# Minibinder mutations against a probable RNA 2-phosphotransferase from Pirellulaceae

Target sequence: MIPLTNHPATEKPPVFRLGGMNKRLTRISKYLTFILRHAPQSIGLNLDADGFASVDELVSNANASGKSITVEQVHQVVAGHETPMFALSDDGQRIQAL

Starting binder: EEENEEDEALLIIIDVILKVLAKLVDSDDDDADEKFLEAIVEALKKNGVSDKDVNKFKELYGELDEDDSVDAVVDIVIEILKSKKK

In silico complex, binder last:
């Protein structure tokens, strides 16, 4: 319901602009963007011709390399950007970086 | 036409960026983004990028907003490597 603490914050210049994502989700977002656009082979991830990868494979392969990412976090990252940075397939099983 | 020297430097920088981002995912440090910059600068220097071009990278990096994606950083690295050829 309320993604922020319920304080009436006097507005300062915004320093966090990733759609209300916390630092953990922001770091995951940067990692996923980099993997999908530049280094999918670093975790053995295969992209299809349209640039989509399996969400389950992405999470599984990242965690095999020592990360602690969940499918829920991936979906939260996709939904958390005000300007879309990722697209999910209709069934939510595949992801691409835009 | 492709040039192998530029491709090799780009691949090394991508590897550095990947390793730093992977560490950031596991870290709760507020200083992690600053360490990200330092690691890239070090990799550029090790790959023969001049002090002038490293300073240019730092200036461009410092102009990025917090909203900018890691892709903006990669684009800056690519531009720095391209200008090295001139």
């Amino acid at each position: 319901m309320i993604p922020l603490t319920n304080h009436p914050a006097t507005e300062k210049p915004p320093v966090f602009r990733l759609g209300g994502m916390n630092k953990r989700l922001t770091r995951i977002s940067k990692y996923l963007t980099f993997i999908l656009r530049h280094a999918p082979q670093s975790i053995g991830l295969n992209l299809d011709a349209d640039g989509f990868a399996s969400v389950d494979e992405l999470v599984s392969n990242a965690n095999a390399s020592g990360k602690s990412i969940t499918v829920e976090q991936v979906h939260q990252v996709v939904a958390g950007h005000e300007t879309p940075m990722f697209a999910l397939s209709d069934d939510g099983q595949r992801i691409q970086a835009l | 036409e492709e040039e192998n020297e530029e491709d090799e430097a780009l691949l090394i920088i991508i590897d550095v960026i990947l390793k730093v981002l992977a560490k950031l995912v596991d870290s709760d440090d507020d200083d992690a983004d600053e360490k990200f910059l330092e690691a890239i600068v070090e990799a550029l220097k090790k790959n023969g990028v001049s002090d002038k071009d490293v300073n240019k990278f730092k200036e461009l990096y410092g102009e990025l907003d917090e909203d900018d994606s890691v892709d903006a950083v990669v684009d800056i690295v690519i531009e720095i490597l391209k200008s090295k050829k001139k």

All structures and binding outcomes here are computed, not measured.

## Design 1: S to N at position 27, D to S at 28, V to A at 74

How do these binder mutations compare with the start, our first reference?

Result: Predicted binding is weaker, and the reference stays. Binder S27 had a backbone hydrogen bond to target R27, which D28 grazed, while V74 lay against target F34 and H38. The mutant has no reliable pose, but alanine may cover those rings poorly.

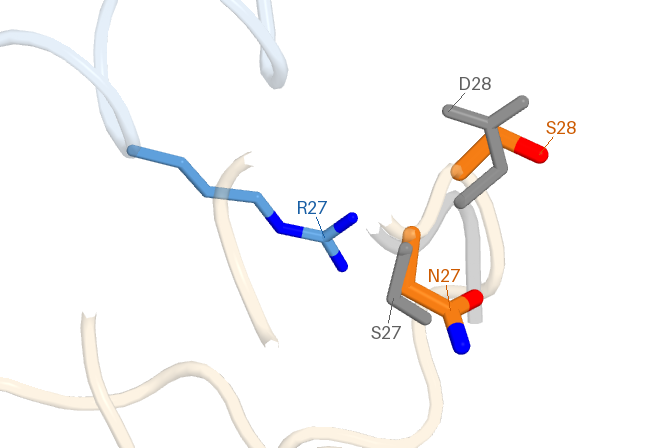
S to N at 27 and D to S at 28 beside target R27, with old side chains gray, new ones orange and target residues blue. Dashes in these pictures mark polar contacts in a single prediction; some don't hold up in repeat predictions, and the text doesn't count them.

## Design 2: I to V at position 17, A to L at 22, D to F at 71

What do these hydrophobic substitutions do?

Result: They are predicted to be harmful and are dropped. In the reference, I17 touches target F34, A22 meets target Y31 and K67, and D71 bonds with target R37 and H38. Phenylalanine cannot reproduce those polar bonds, though an uncertain pose leaves the cause open.

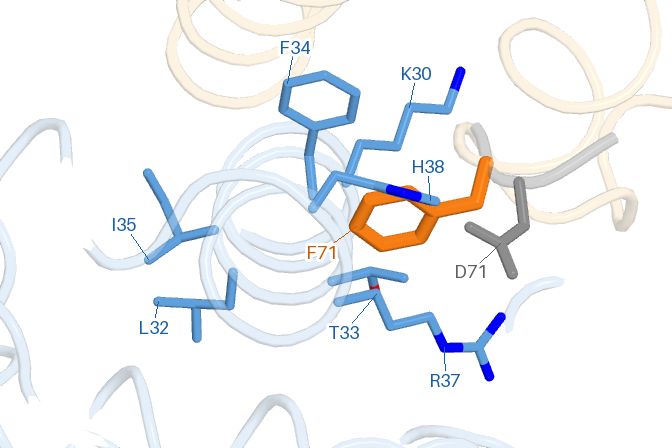
D to F at 71, overlaid on the earlier pose near target R37 and H38.

## Design 3: L to H at position 18, D to E at 33

How do histidine and a longer acid fare?

Result: A predicted gain makes this the reference. L18 touched target F34, I35 and S42; H18 hydrogen-bonds to target Y31 and contacts Y31, F34, S42 and I43. E33 forms a salt bridge with target R27, where D33 had no stable contact, and binder E66 gains one with target K30. Either mutation could be responsible.

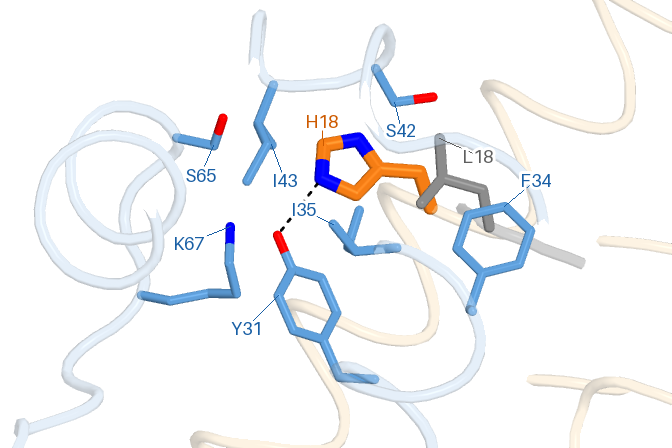
L to H at 18 among target Y31, F34, S42 and I43.

## Design 4: H to S at position 18, V to W at 70

What if one side chain shrinks and another grows?

Result: The pair is predicted to weaken binding and is not kept. No dependable pose emerges. Serine probably cannot span the space H18 fills, and tryptophan may crowd target K30 and F34, where V70 rests.

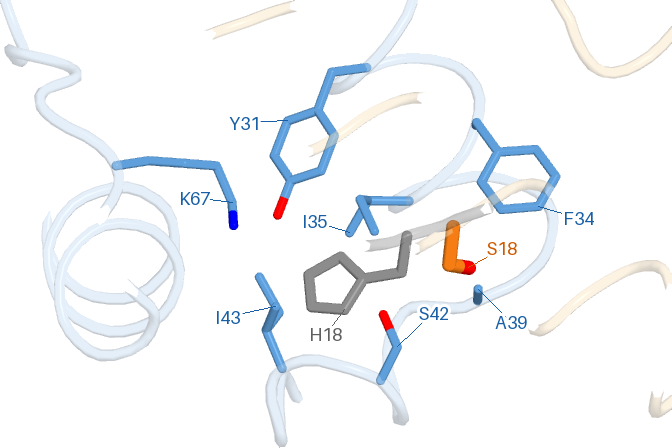
H to S at 18 near target Y31 and F34.

## Design 5: V to S at position 25, E to D at 66, D to L at 71

What follows from these changes in polarity and reach?

Result: The predicted loss is large, so design 3 stands. With the pose unresolved, one can only infer that serine suits V25's hydrophobic neighbours, target I28, Y31 and I69, poorly. Leucine also removes the charge facing target R37, and D66 shortens the acid facing target K30.

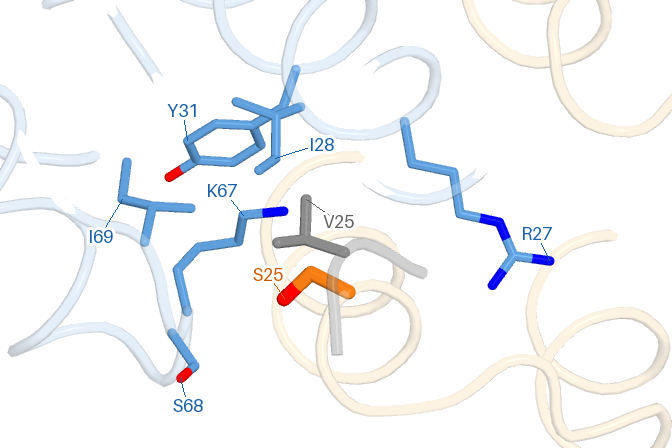
V to S at 25 near target I28, Y31 and I69.

## Design 6: I to Y at position 14, V to I at 25

What does added bulk in the first helix do?

Result: Predicted binding is stronger, giving a new reference. Y14 touches target F34 as I14 did, while I25 adds target R27 to valine's contacts. Fuller packing may outweigh the loss of the salt bridges from binder E33 and E66, the latter giving way to a backbone hydrogen bond.

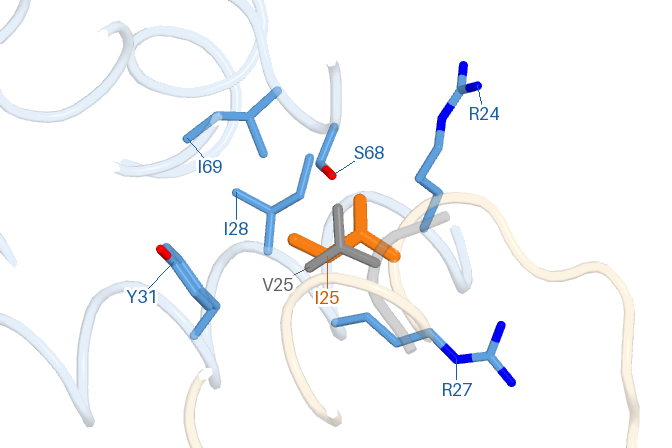
V to I at 25 among target R27, I28, Y31 and I69.

## Design 7: I to M at position 17, I to W at 25, A to N at 32

How does the binder respond to these side chains?

Result: They are predicted to be very harmful and are discarded. I17 lay on target F34, and A32 only brushed target R27. Tryptophan may be too bulky for I25's place beside target I28 and Y31, but no trustworthy pose confirms this.

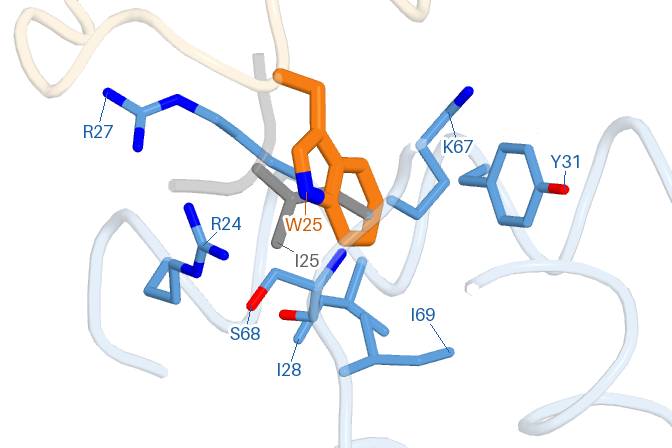
I to W at 25 near target I28, Y31 and I69.

## Design 8: A to S at position 22, V to E at 70, D to Y at 71

What happens when both helices at the interface change?

Result: The mutations are predicted to be harmless, and design 6 remains the reference. S22 trades contact with target Y31 for a hydrogen bond to target K67. E70 leaves target T33 and F34 to pair with K30. Y71 gives up target R37 and H38, hydrogen-bonding to S29 and touching K30, T33 and M85. The new contacts plausibly offset the old.

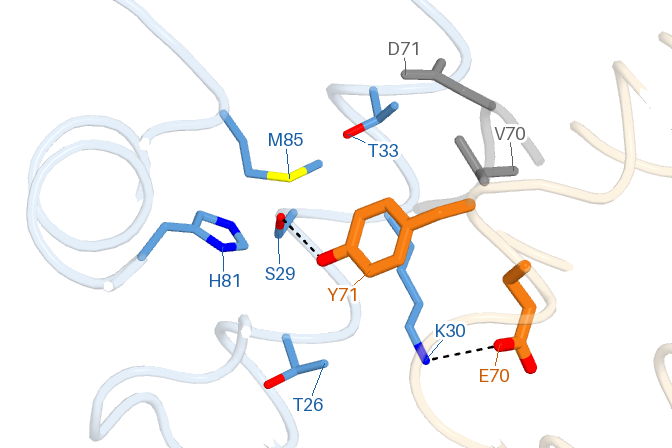
D to Y at 71 and V to E at 70 near target S29, K30 and T33, with the old binder overlaid on the new pose.

## Design 9: I to K at position 25, E to Q at 66, V to L at 70

What comes of adding a positive charge and removing a negative one?

Result: Predicted binding is much weaker, and the reference holds. The pose is uncertain, but lysine would put positive charge near target R27, at a largely hydrophobic site. The changes at E66, beside target K30, and V70, on target T33 and F34, may also contribute.

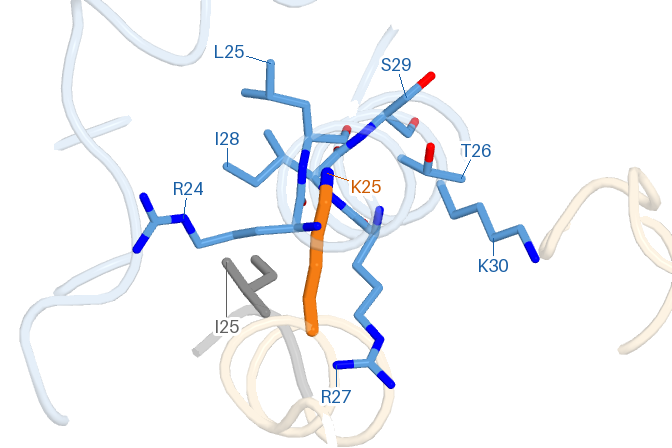
I to K at 25, overlaid on the earlier pose near target R27 and I28.

## Design 10: L to A at position 11, D to K at 15, E to D at 66

How much do these positions matter?

Result: Predicted binding is about the same, and nothing is carried forward. Binder positions 11 and 15 make no lasting target contact before or after. D66 swaps a backbone hydrogen bond to target K30 for a salt bridge, apparently an even exchange.

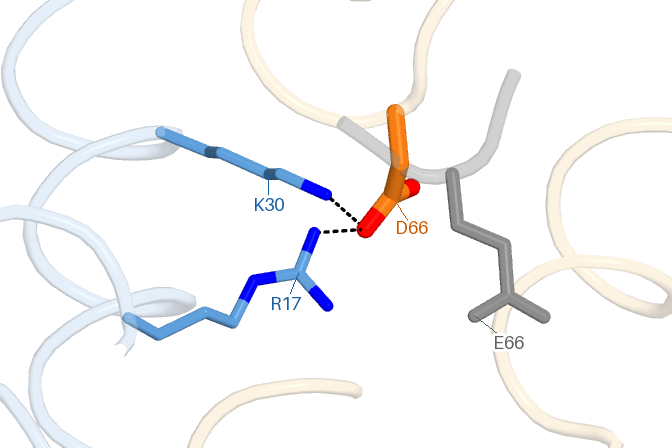
E to D at 66 with target K30 and R17.

## Design 11: I to L at position 17, D to N at 71

What do two conservative substitutions do?

Result: They bring a predicted loss and are set aside. L17 still touches target F34. N71 keeps the hydrogen bond to target H38 but, being neutral, loses the salt bridge to R37, a likely cost without design 8's replacement contacts. Binder V74 also slips off target F34.

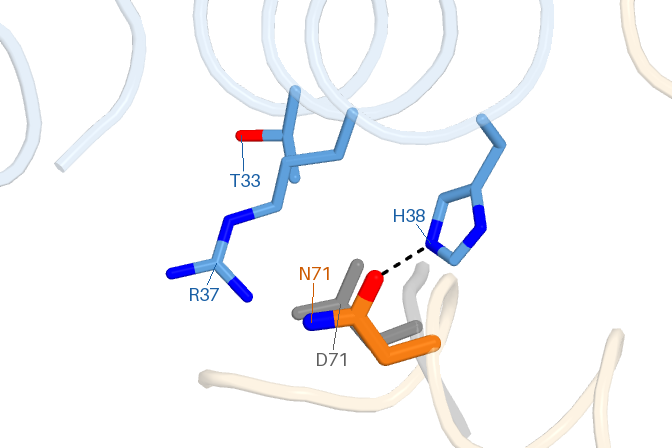
D to N at 71 beside target R37 and H38.

## Design 12: Y to R at position 14, A to E at 32

How do charged residues fare here?

Result: They are predicted to be harmless, leaving the reference unchanged. R14 lies against target F34, its long chain perhaps standing in for tyrosine's ring. Like alanine, E32 merely skims target R27.

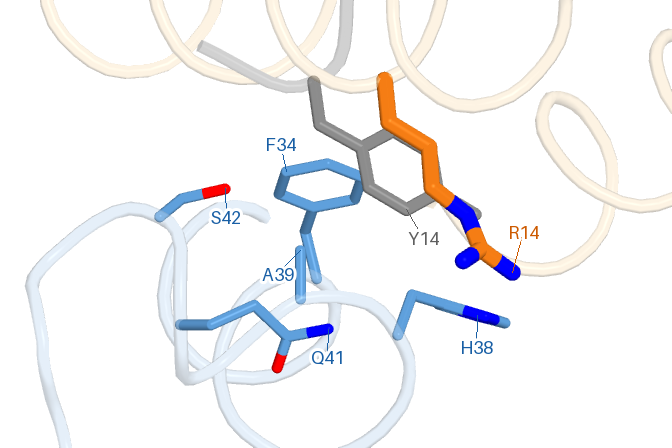
Y to R at 14 near target F34 and H38.

## Design 13: V to Q at position 20, S to A at 27, V to A at 41

What is the effect of one polar residue and two alanines?

Result: The set is predicted to be helpful and becomes the reference. Binder positions 20 and 41 have no stable target contact, and A27 keeps the backbone hydrogen bond to target R27, which needs no hydroxyl. The benefit may be indirect: binder L24 and E33 regain target R27, although D29 loses it, and V70 reaches target K30.

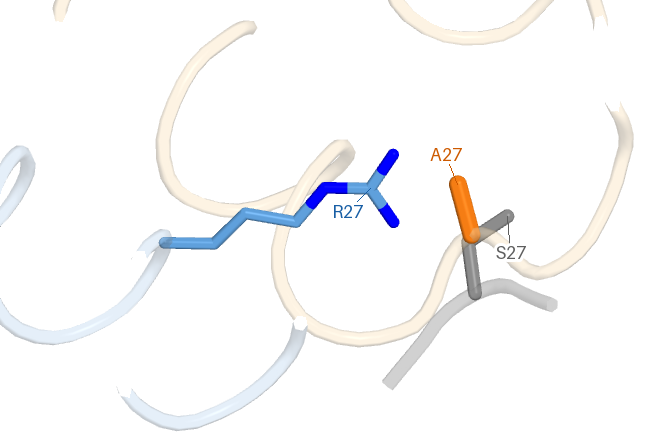
S to A at 27 beside target R27.

## Design 14: E to S at position 1, L to G at 37, A to Y at 72

What do mutations outside the contact surface do?

Result: They are predicted to strengthen binding, and the reference moves to this design. The binder's pose shifts, but none of the three positions steadily touches the target before or after, so direct contacts do not explain the gain.

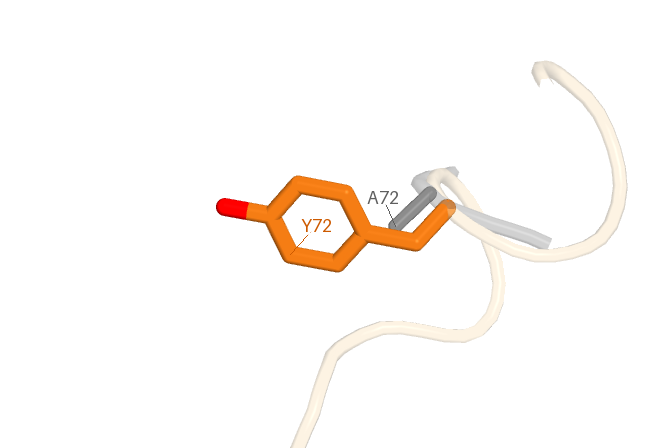
A to Y at 72, with no target residue close enough to show.

## Design 15: H to G at position 18, V to S at 74

What happens when both side chains are cut back?

Result: A large predicted loss leaves design 14 in place. The pose moves, and G18 only grazes target Y31 and F34, without histidine's hydrogen bond. S74 loses target F34 and scarcely reaches H38. Both probably leave this aromatic surface poorly covered.

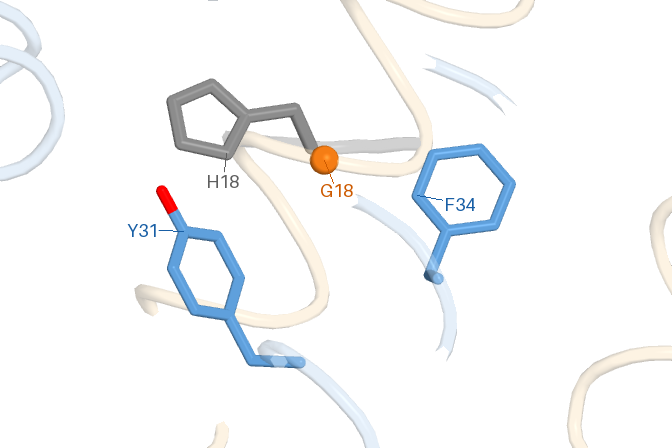
H to G at 18 near target Y31 and F34, with the old binder overlaid on the new pose.

## Design 16: V to I at position 70, S to A at 83

How do these small changes compare?

Result: Predicted binding is essentially unchanged, as is the reference. I70 meets target K30, T33 and F34 just as valine did, and binder position 83 stays out of steady contact.

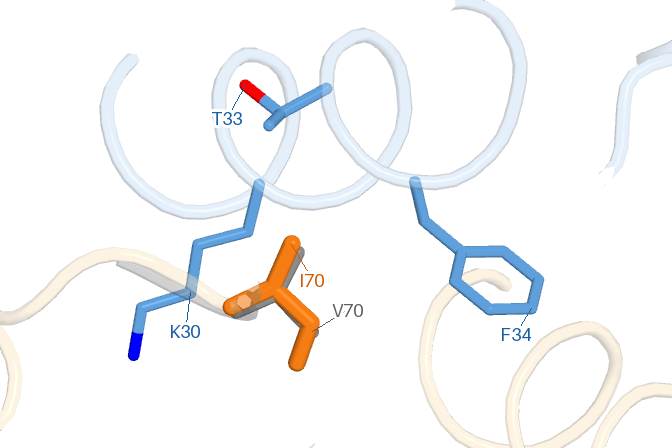
V to I at 70 against target K30, T33 and F34.

## Design 17: Y to V at position 14, A to V at 32

What does valine do at these sites?

Result: The pair is predicted to weaken binding sharply and is dropped. Y14 rested on target F34 and H38, whereas V14 only brushes F34 and its neighbours. Valine may lack the reach of isoleucine, tyrosine or arginine. Binder position 32 also loses its faint contact with target R27.

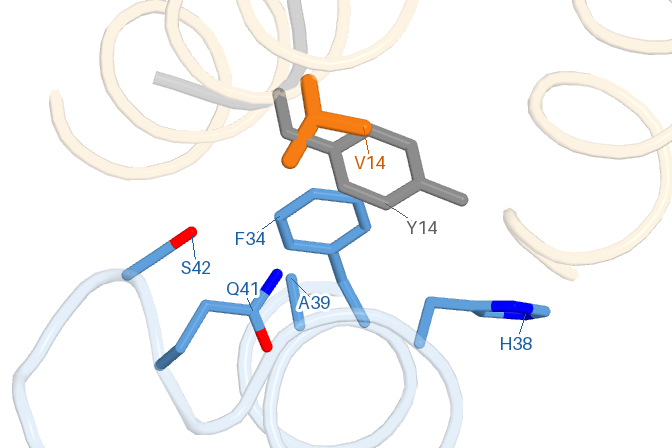
Y to V at 14 near target F34 and H38.

## What this target wants

Design 14 is the best overall, with far stronger predicted binding than the start. It combines the mutations of designs 3, 6, 13 and 14.

Final binder: SEENEEDEALLIIYDVIHKQLAKLIDADDDDAEEKFGEAIAEALKKNGVSDKDVNKFKELYGELDEDDSVDYVVDIVIEILKSKKK

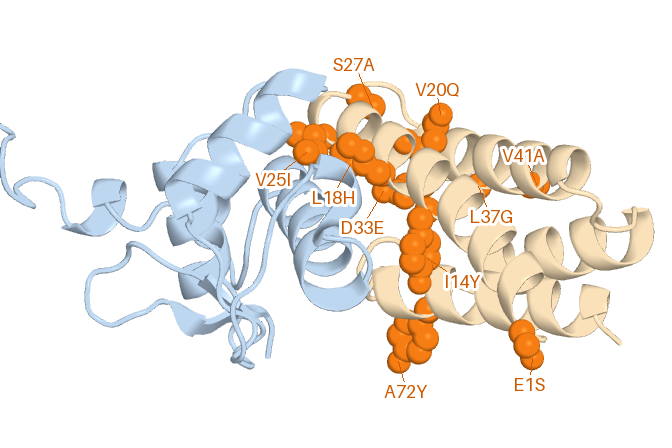
The final complex, with the target pale blue, the binder pale orange and mutated side chains as orange spheres.

The predictions favor covering target Y31 and F34 with binder Y14, I17, H18, L21, I25, V70 and V74. Position 14 suits a long or aromatic side chain, 18 a ring that can hydrogen-bond, and 25 a medium hydrophobic one. Valine and isoleucine both serve at 70.

Around this core, they favor acids facing the target's arginines: binder D26 with R24, E33 with R27 and D71 with R37. Target R27 and K30 also hydrogen-bond through backbone contacts with the binder.

Because mutations come in groups, individual effects remain inferences. Still, the predictions argue against small residues at binder positions 14, 18 and 74, against serine, lysine or tryptophan at 25, and against removing D71's charge without compensating contacts.